User: The target is a Roadblock/LAMTOR2 domain-containing protein from Gemmatimonadota, possibly just one domain of it.
Target sequence: MTDPTVAEAWVAAPLRRLKEDARLISGVLLYPTGRAVGQFGFSNAADVMSICALTSAINASSRELGRQLDGKPFYELHHAGADRQVFMARATSGGQEFLFVGVFDRESSLGVVEIYFAEFQKALEKLRPEKQVPVPGPSGDFEGELNRSLDALFGPIGKR
Starting minibinder: SYFSLEDFDGDPEEVRKMLDEYIEVIENSGQLQAVKGAITELQYQAARAKSPEIRQLIIDAIYRLREIYLKYKKQQ

Modelled complex:
């Protein structure tokens, strides 16, 4: 069993503790934009990237669903399959929002996962990273920003 | 630096296979938000890639995702 693979060293210990204490099979901590910050239980980068993109989309939809049904965003989701269960939740540290997605089976439970996720959240808050560079939000010009980015790499889109 | 597509062995053929699988998952999701997130992530990865061949593969994948994005945008 290997330590979590992380983009930022400060999350490694909290993620390892969460994995071990909650008995999670796998998990990913990500920015809400879908960029992975740390993971455990995966050996394929494309799988982690796919999970991040999907989790980001699920989170956006779940928050809107909460607004429609309850007047405020939902911040936690749970899928209870027969063998595998998925826990998705918001975490924060120093004003920076993160998403976590984790997988467990009958060797754990939602209650256990929620207890240790609360400890994980506390650990993240204590470690408070320096101010993060804000990820540019959708300004309503996603297509324009994409085209400019591709121009910087290859030149105008029309050349492709 | 930990989720570079070069983390395994830097083999361009393996990177191509990973990108194909990634795009397939994203397209199968049917979710515009997932496509946008995937494009954003690949832009980040392309900017960090040090192998010109790997960078080109990532950029090609961005163009493929852009086509999917435009398709889903029209459906809205």
């Amino acid at each position: 069993m290997t330590d979590p693979t992380v983009a930022e060293a400060w999350v490694a210990a909290p993620l390892r503790r969460l994995k071990e204490d909650a008995r999670l099979i796998s998990g990913v901590l990500l920015y809400p934009t879908g960029r992975a910050v740390g993971q455990f239980g995966f050996s394929n980068a494309a799988d982690v990237m796919s999970i991040c993109a999907l989790t980001s989309a699920i989170n956006a939809s779940s928050r809107e669903l909460g607004r429609q049904l309850d007047g405020k965003p939902f911040y936690e989701l749970h899928h209870a399959g027969a063998d595998r269960q998925v826990f998705m939740a918001r975490a924060t540290s120093g004003g920076q929002e993160f998403l976590f997605v984790g997988v467990f089976d009958r060797e754990s439970s939602l209650g256990v996962v929620e207890i240790y996720f609360a400890e994980f959240q506390k650990a993240l808050e204590k470690l408070r990273p320096e101010k993060q560079v804000p990820v540019p939000g959708p300004s309503g010009d996603f297509e324009g920003e994409l085209n400019r980015s591709l121009d910087a790499l290859f030149g105008p889109i029309g050349k492709r | 630096s930990y989720f570079s597509l070069e983390d395994f062995d830097g083999d361009p053929e393996e990177v191509r296979k990973m990108l194909d699988e990634y795009i397939e998952v994203i397209e199968n999701s049917g979710q515009l938000q997932a496509v946008k997130g995937a494009i954003t992530e690949l832009q980040y990865q392309a900017a960090r890639a040090k192998s010109p061949e790997i960078r080109q593969l990532i950029i090609d994948a961005i163009y493929r995702l852009r086509e999917i994005y435009l398709k889903y945008k029209k459906q809205q």
How does the binder sit?

Reply: All structures and binding effects here are computed, with no experimental measurements behind them. The binder has an N-terminal loop and three helices. Loop residues Y2 and F3 lie against the target's N-terminus and a strand, while helix 1 meets target A46, M49 and S50. Helices 2 and 3 cover a hydrophobic helical face comprising target F142, L146, L150, L153 and F154, with polar contacts alongside. This design is the initial template, and any variant that beats the template replaces it.

User: What does L42F/Y69R do?

Reply: It is predicted to diminish binding. Binder L42, in helix 2, grazes target M49, and Y69, in helix 3, rests against target F142 and E143. Arginine might pair with E143 but gives up an aromatic ring, while phenylalanine may crowd position 42. The variant cannot be placed reliably, so both ideas are inferences.

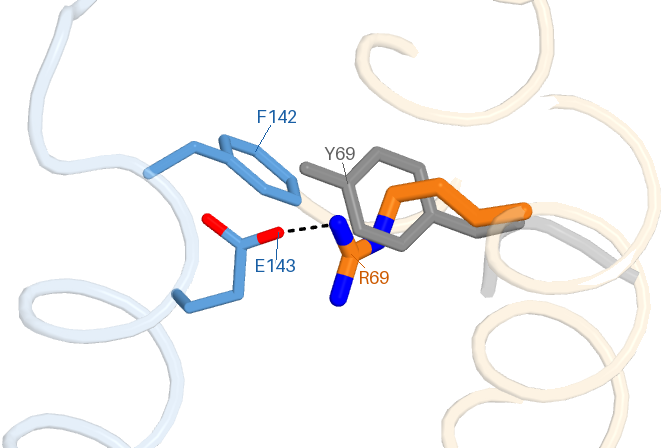
Y69R near target F142 and E143, with the old side chain gray, the new one orange and target residues blue. Throughout, dashed lines are the polar contacts of just the one model drawn; only those that persist from model to model count as bonds in the text.

User: And F3T/I26F?

Reply: It is predicted to be tolerated, with little change. Binder F3 nestles against target A36, G38, Q39 and V48, whereas threonine only brushes target A45. In helix 1, F26 turns a faint contact with target A53 into firmer ones with S50 and A53. Binder L5 also gains target V6 and G38, so gains may offset losses. The template stays.

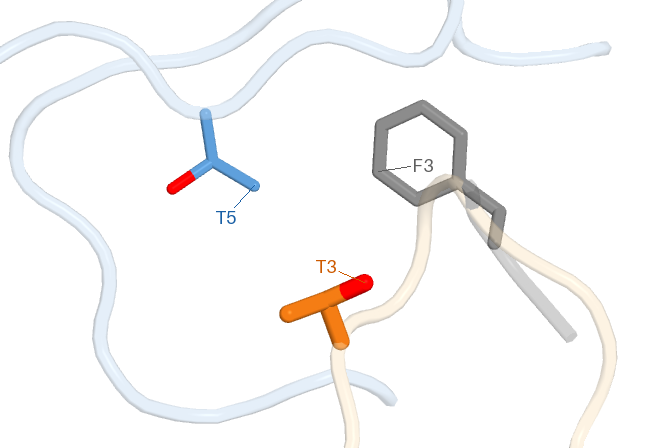
F3T near target T5, with the old binder overlaid on the new pose.

User: What about F8V/E41Y?

Reply: This pair is computed to be strongly unfavorable, with no dependable placement. Binder F8, in the loop, has no consistent target contact, and E41, in helix 2, skims target G34, R35 and M49. Tyrosine removes a negative charge near that arginine, and valine might support the loop less well.

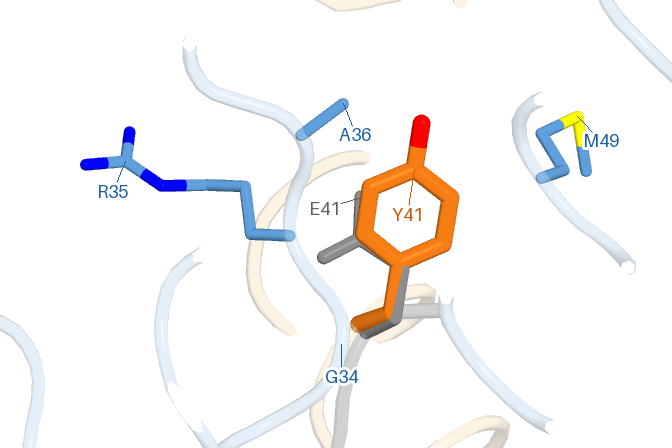
E41Y beside target G34, R35, A36 and M49.

User: How does F8L/R66N fare?

Reply: It underperforms in silico, and its position on the target is uncertain. Binder R66, in helix 3, lies along target L146 and hydrogen-bonds to N147. Asparagine is probably too short to do both, though the loss of the ring at position 8 may also matter.

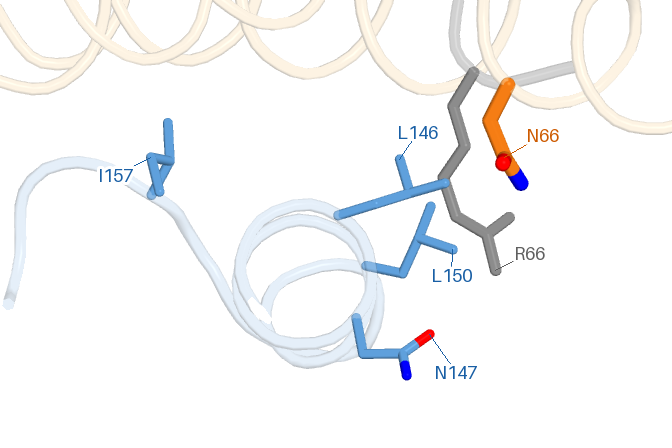
R66N with target L146, N147, L150 and I157.

User: What happens with M18Y/K36Y?

Reply: The variant is much less likely to bind, by the model. Binder M18, in helix 1, touches target A46, and K36, in helix 2, leans on target F142. Rigid rings may not fit where these flexible chains do, but no trustworthy complex emerges to show it.

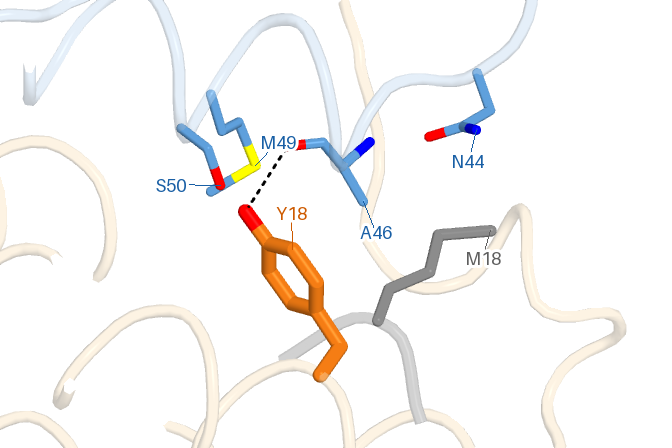
M18Y near target N44, A46, M49 and S50.

User: And A34L/E41Q?

Reply: It is predicted to be severely damaging, with no settled binding mode. Binder A34, in helix 2, sits close to target A53, L54 and A57, where leucine may lack room. Glutamine at 41 keeps glutamate's shape but loses the charge near target R35.

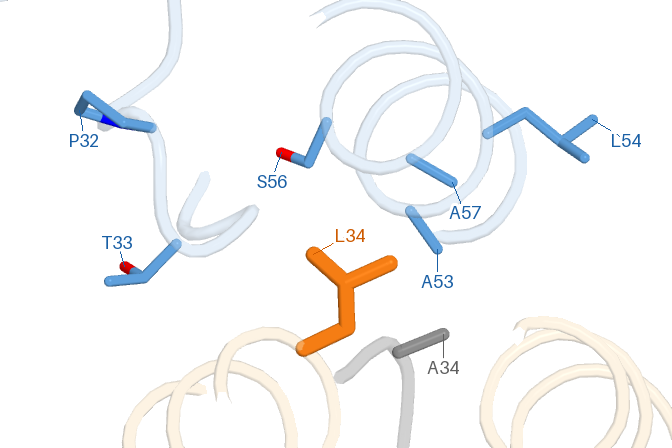
A34L among target P32, T33, A53, L54, S56 and A57.

User: What does F8W/I62V do?

Reply: It is predicted to boost binding greatly and becomes the template. Where binder F8 has no steady partner, the larger tryptophan reaches target S43, N44 and A45. In helix 3, I62 sits against target L150, while valine only grazes L146 and L150. The added ring surface is a plausible explanation, although the mutations are not tested separately.

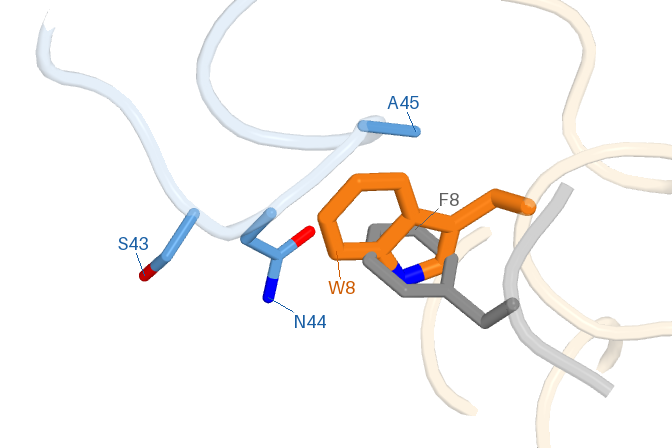
F8W against target S43, N44 and A45.

User: On that template, what about Q33G/A47R?

Reply: The pair is computed to be unfavorable. In helix 2, glycine loses most of binder Q33's contact with target A57. R47 reaches target L153, which alanine does not, but binder I59 loses that same partner. Binder D60 gains a salt bridge to target R160, and V62 closes on target L150. Glycine's poor helix propensity may outweigh these gains.

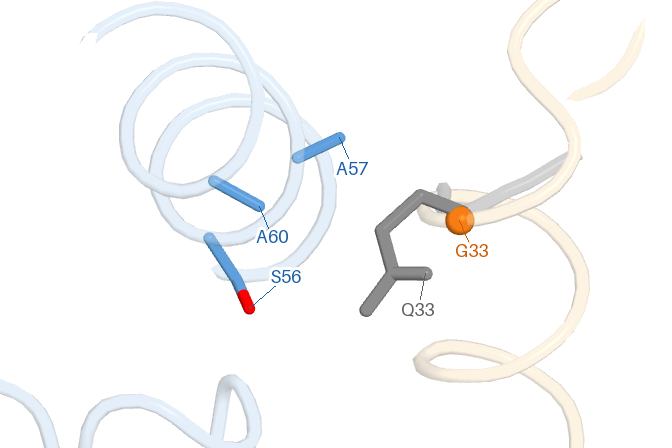
Q33G near target S56, A57 and A60.

User: How about A34S/E41N?

Reply: It underperforms badly in silico and has no reliable placement. Serine puts a hydroxyl where binder A34 brushes the nonpolar target A53 and A57. Asparagine shortens and neutralizes binder E41 near target R35. Both also favor helices less, so either could be responsible.

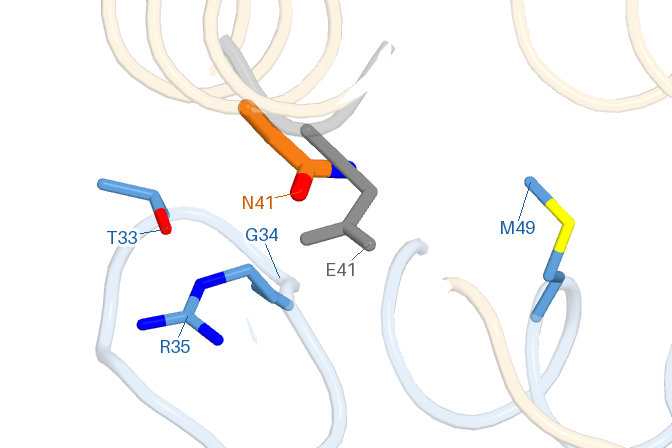
E41N beside target T33, G34, R35 and M49.

User: And Y2E/L70Q?

Reply: Binding is predicted to diminish. Binder Y2 rests on target A7, but glutamate finds no lasting partner. Neighboring F3 shifts from target T5, V6 and A7 to F42, S43 and N44. In helix 3, Q70 hydrogen-bonds to target E143, which leucine only skims, yet this apparently fails to offset the loop's rearrangement.

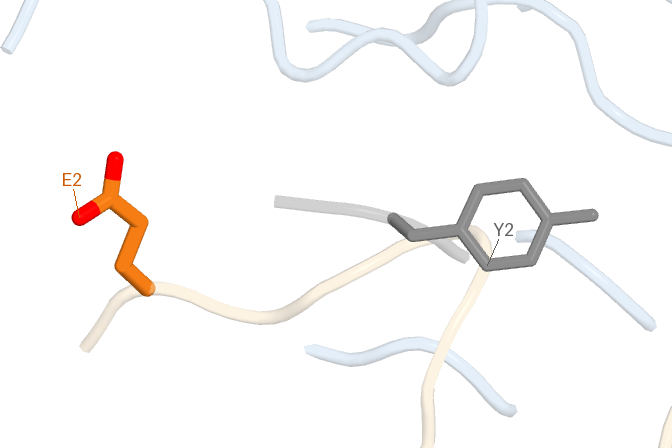
Y2E, with the old binder overlaid on the new pose and no target residue near enough to draw.

User: What does G37Q/Y44Q do?

Reply: It is predicted to be damaging. In helix 2, binder G37 hardly meets target T33, whereas glutamine hydrogen-bonds to its backbone and touches T33 and A53. Q44 replaces tyrosine's packing against target R35 with a hydrogen bond. Binder K36 and Q45 gain target P138 and M49, respectively. These added contacts do not explain the decline.

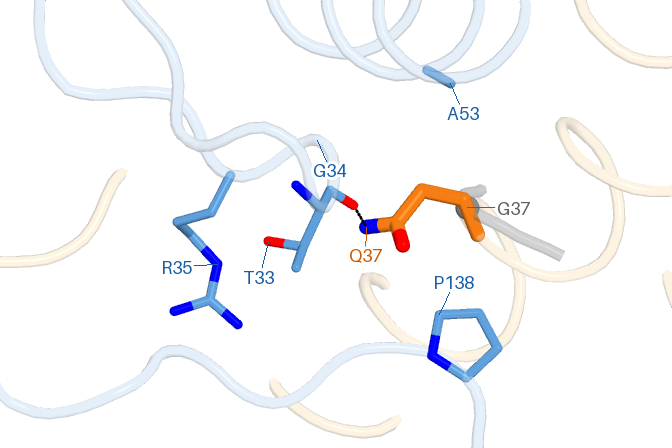
G37Q with target T33, G34, R35, A53 and P138.

User: What about M18V/Y44D?

Reply: The model makes this variant far less likely to bind and cannot position it with confidence. Valine may fall short of target A46, which binder M18 touches. Aspartate offers target R35 an opposite charge but removes the ring lying against it. Both substitutions may also weaken their helices.

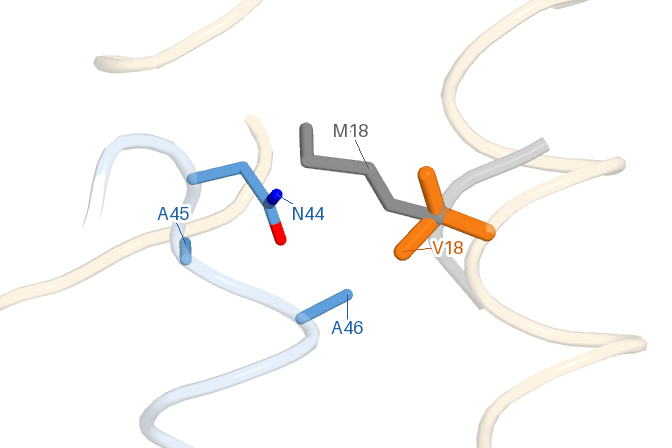
M18V near target N44, A45 and A46.

User: And M18Q/V62I?

Reply: It is predicted to be advantageous and becomes the template. Binder Q18 keeps methionine's contact with target A46, adds N44, and hydrogen-bonds to the backbone of A45 and A46. A flexible chain with an amide tip plausibly suits this exposed backbone. Restoring isoleucine at 62 renews firm contact with target L150, so either mutation may contribute.

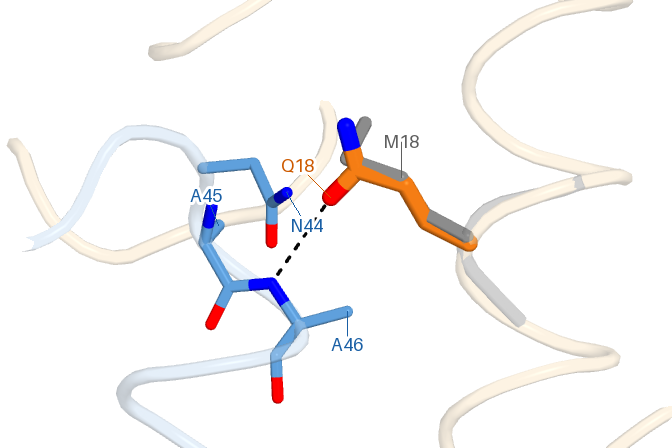
M18Q against target N44, A45 and A46.

User: How does Y2E/Q43K fare?

Reply: It is computed to be highly unfavorable. Glutamate loses binder Y2's contact with target T5, and binder F3 again slides toward target F42, S43 and N44, leaving V6, A7 and A36. In helix 2, K43 keeps glutamine's hydrogen bond to target S149 and adds packing there. The recurring shift suggests that Y2 helps seat the loop.

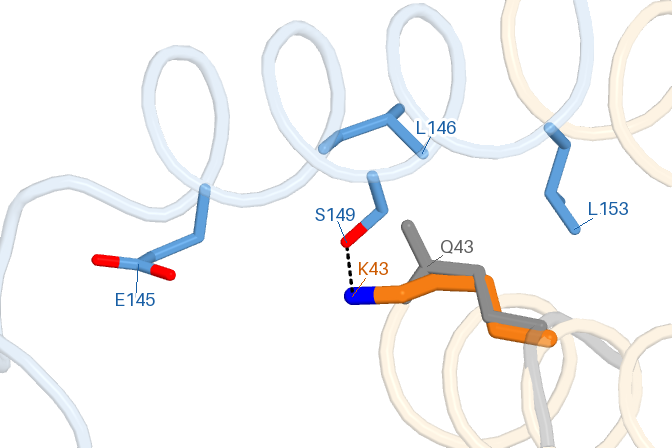
Q43K with target E145, L146, S149 and L153.

User: What happens with V25R/Q43K?

Reply: Predicted binding diminishes sharply. Binder V25, in helix 1, touches target S50 and L54. Arginine keeps S50 and forms a salt bridge with target D47, but gives up L54. K43 again holds target S149. Binder W8 loses target S43 and N44, and Q18 loses its bond to the A45 backbone, which may cost more than the salt bridge returns.

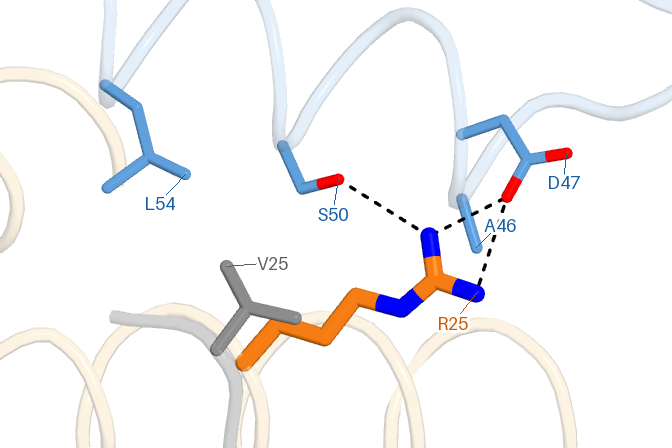
V25R near target A46, D47, S50 and L54.

User: And L5Y/I62A?

Reply: This pair is predicted to be very damaging. Binder L5, in the loop, contacts target M49, while tyrosine has no consistent partner. Alanine at 62 scarcely reaches target L150. Binder W8 also loses target S43 and N44, and I39 loses target F142, suggesting a looser fit across both patches.

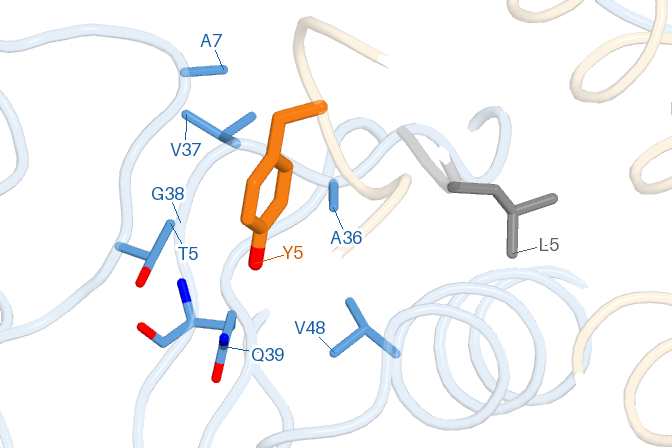
L5Y near target T5, A7, A36, V37, G38, Q39 and V48, with the old binder overlaid on the new pose.

User: Which design is best overall?

Reply: The one carrying F8W/M18Q, with position 62 back to isoleucine. It far outperforms the start in silico, and its interface is modelled with confidence.
Final sequence: SYFSLEDWDGDPEEVRKQLDEYIEVIENSGQLQAVKGAITELQYQAARAKSPEIRQLIIDAIYRLREIYLKYKKQQ

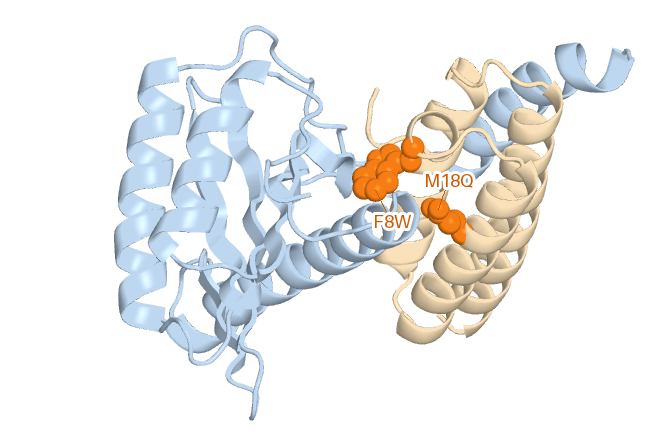
The final complex, with the target pale blue, the binder pale orange and side chains that differ from the start as orange spheres.

User: What does this target want from a binder?

Reply: The predictions favor covering two patches, though paired mutations leave individual preferences as inferences. Around target S43 to A46, they favor a large aromatic at binder position 8 and a flexible hydrogen-bonding amide at 18. Nearby, binder L5, Y22 and V25 supply hydrophobic surface for target M49, S50 and L54. Binder Y2 and F3 seat the loop, although F3T is tolerated alongside I26F.

On the target face from F142 to F154, the predictions favor branched hydrophobics at binder 39, 59 and 62, with tyrosines at 63 and 69. Binder Q43, R66 and K73 provide polar links to target S149, N147 and E143. Target R35 is served by binder E41, which forms a salt bridge in the final design, and by the ring of Y44.

Changes to avoid, each seen only in pairs that fare worse, include neutralizing binder E41, replacing A34 or Y44, shrinking position 8, and introducing glutamate at 2, lysine at 43 or alanine at 62. An extra hydrogen bond or salt bridge does not ensure better predicted binding, particularly when existing contacts are displaced.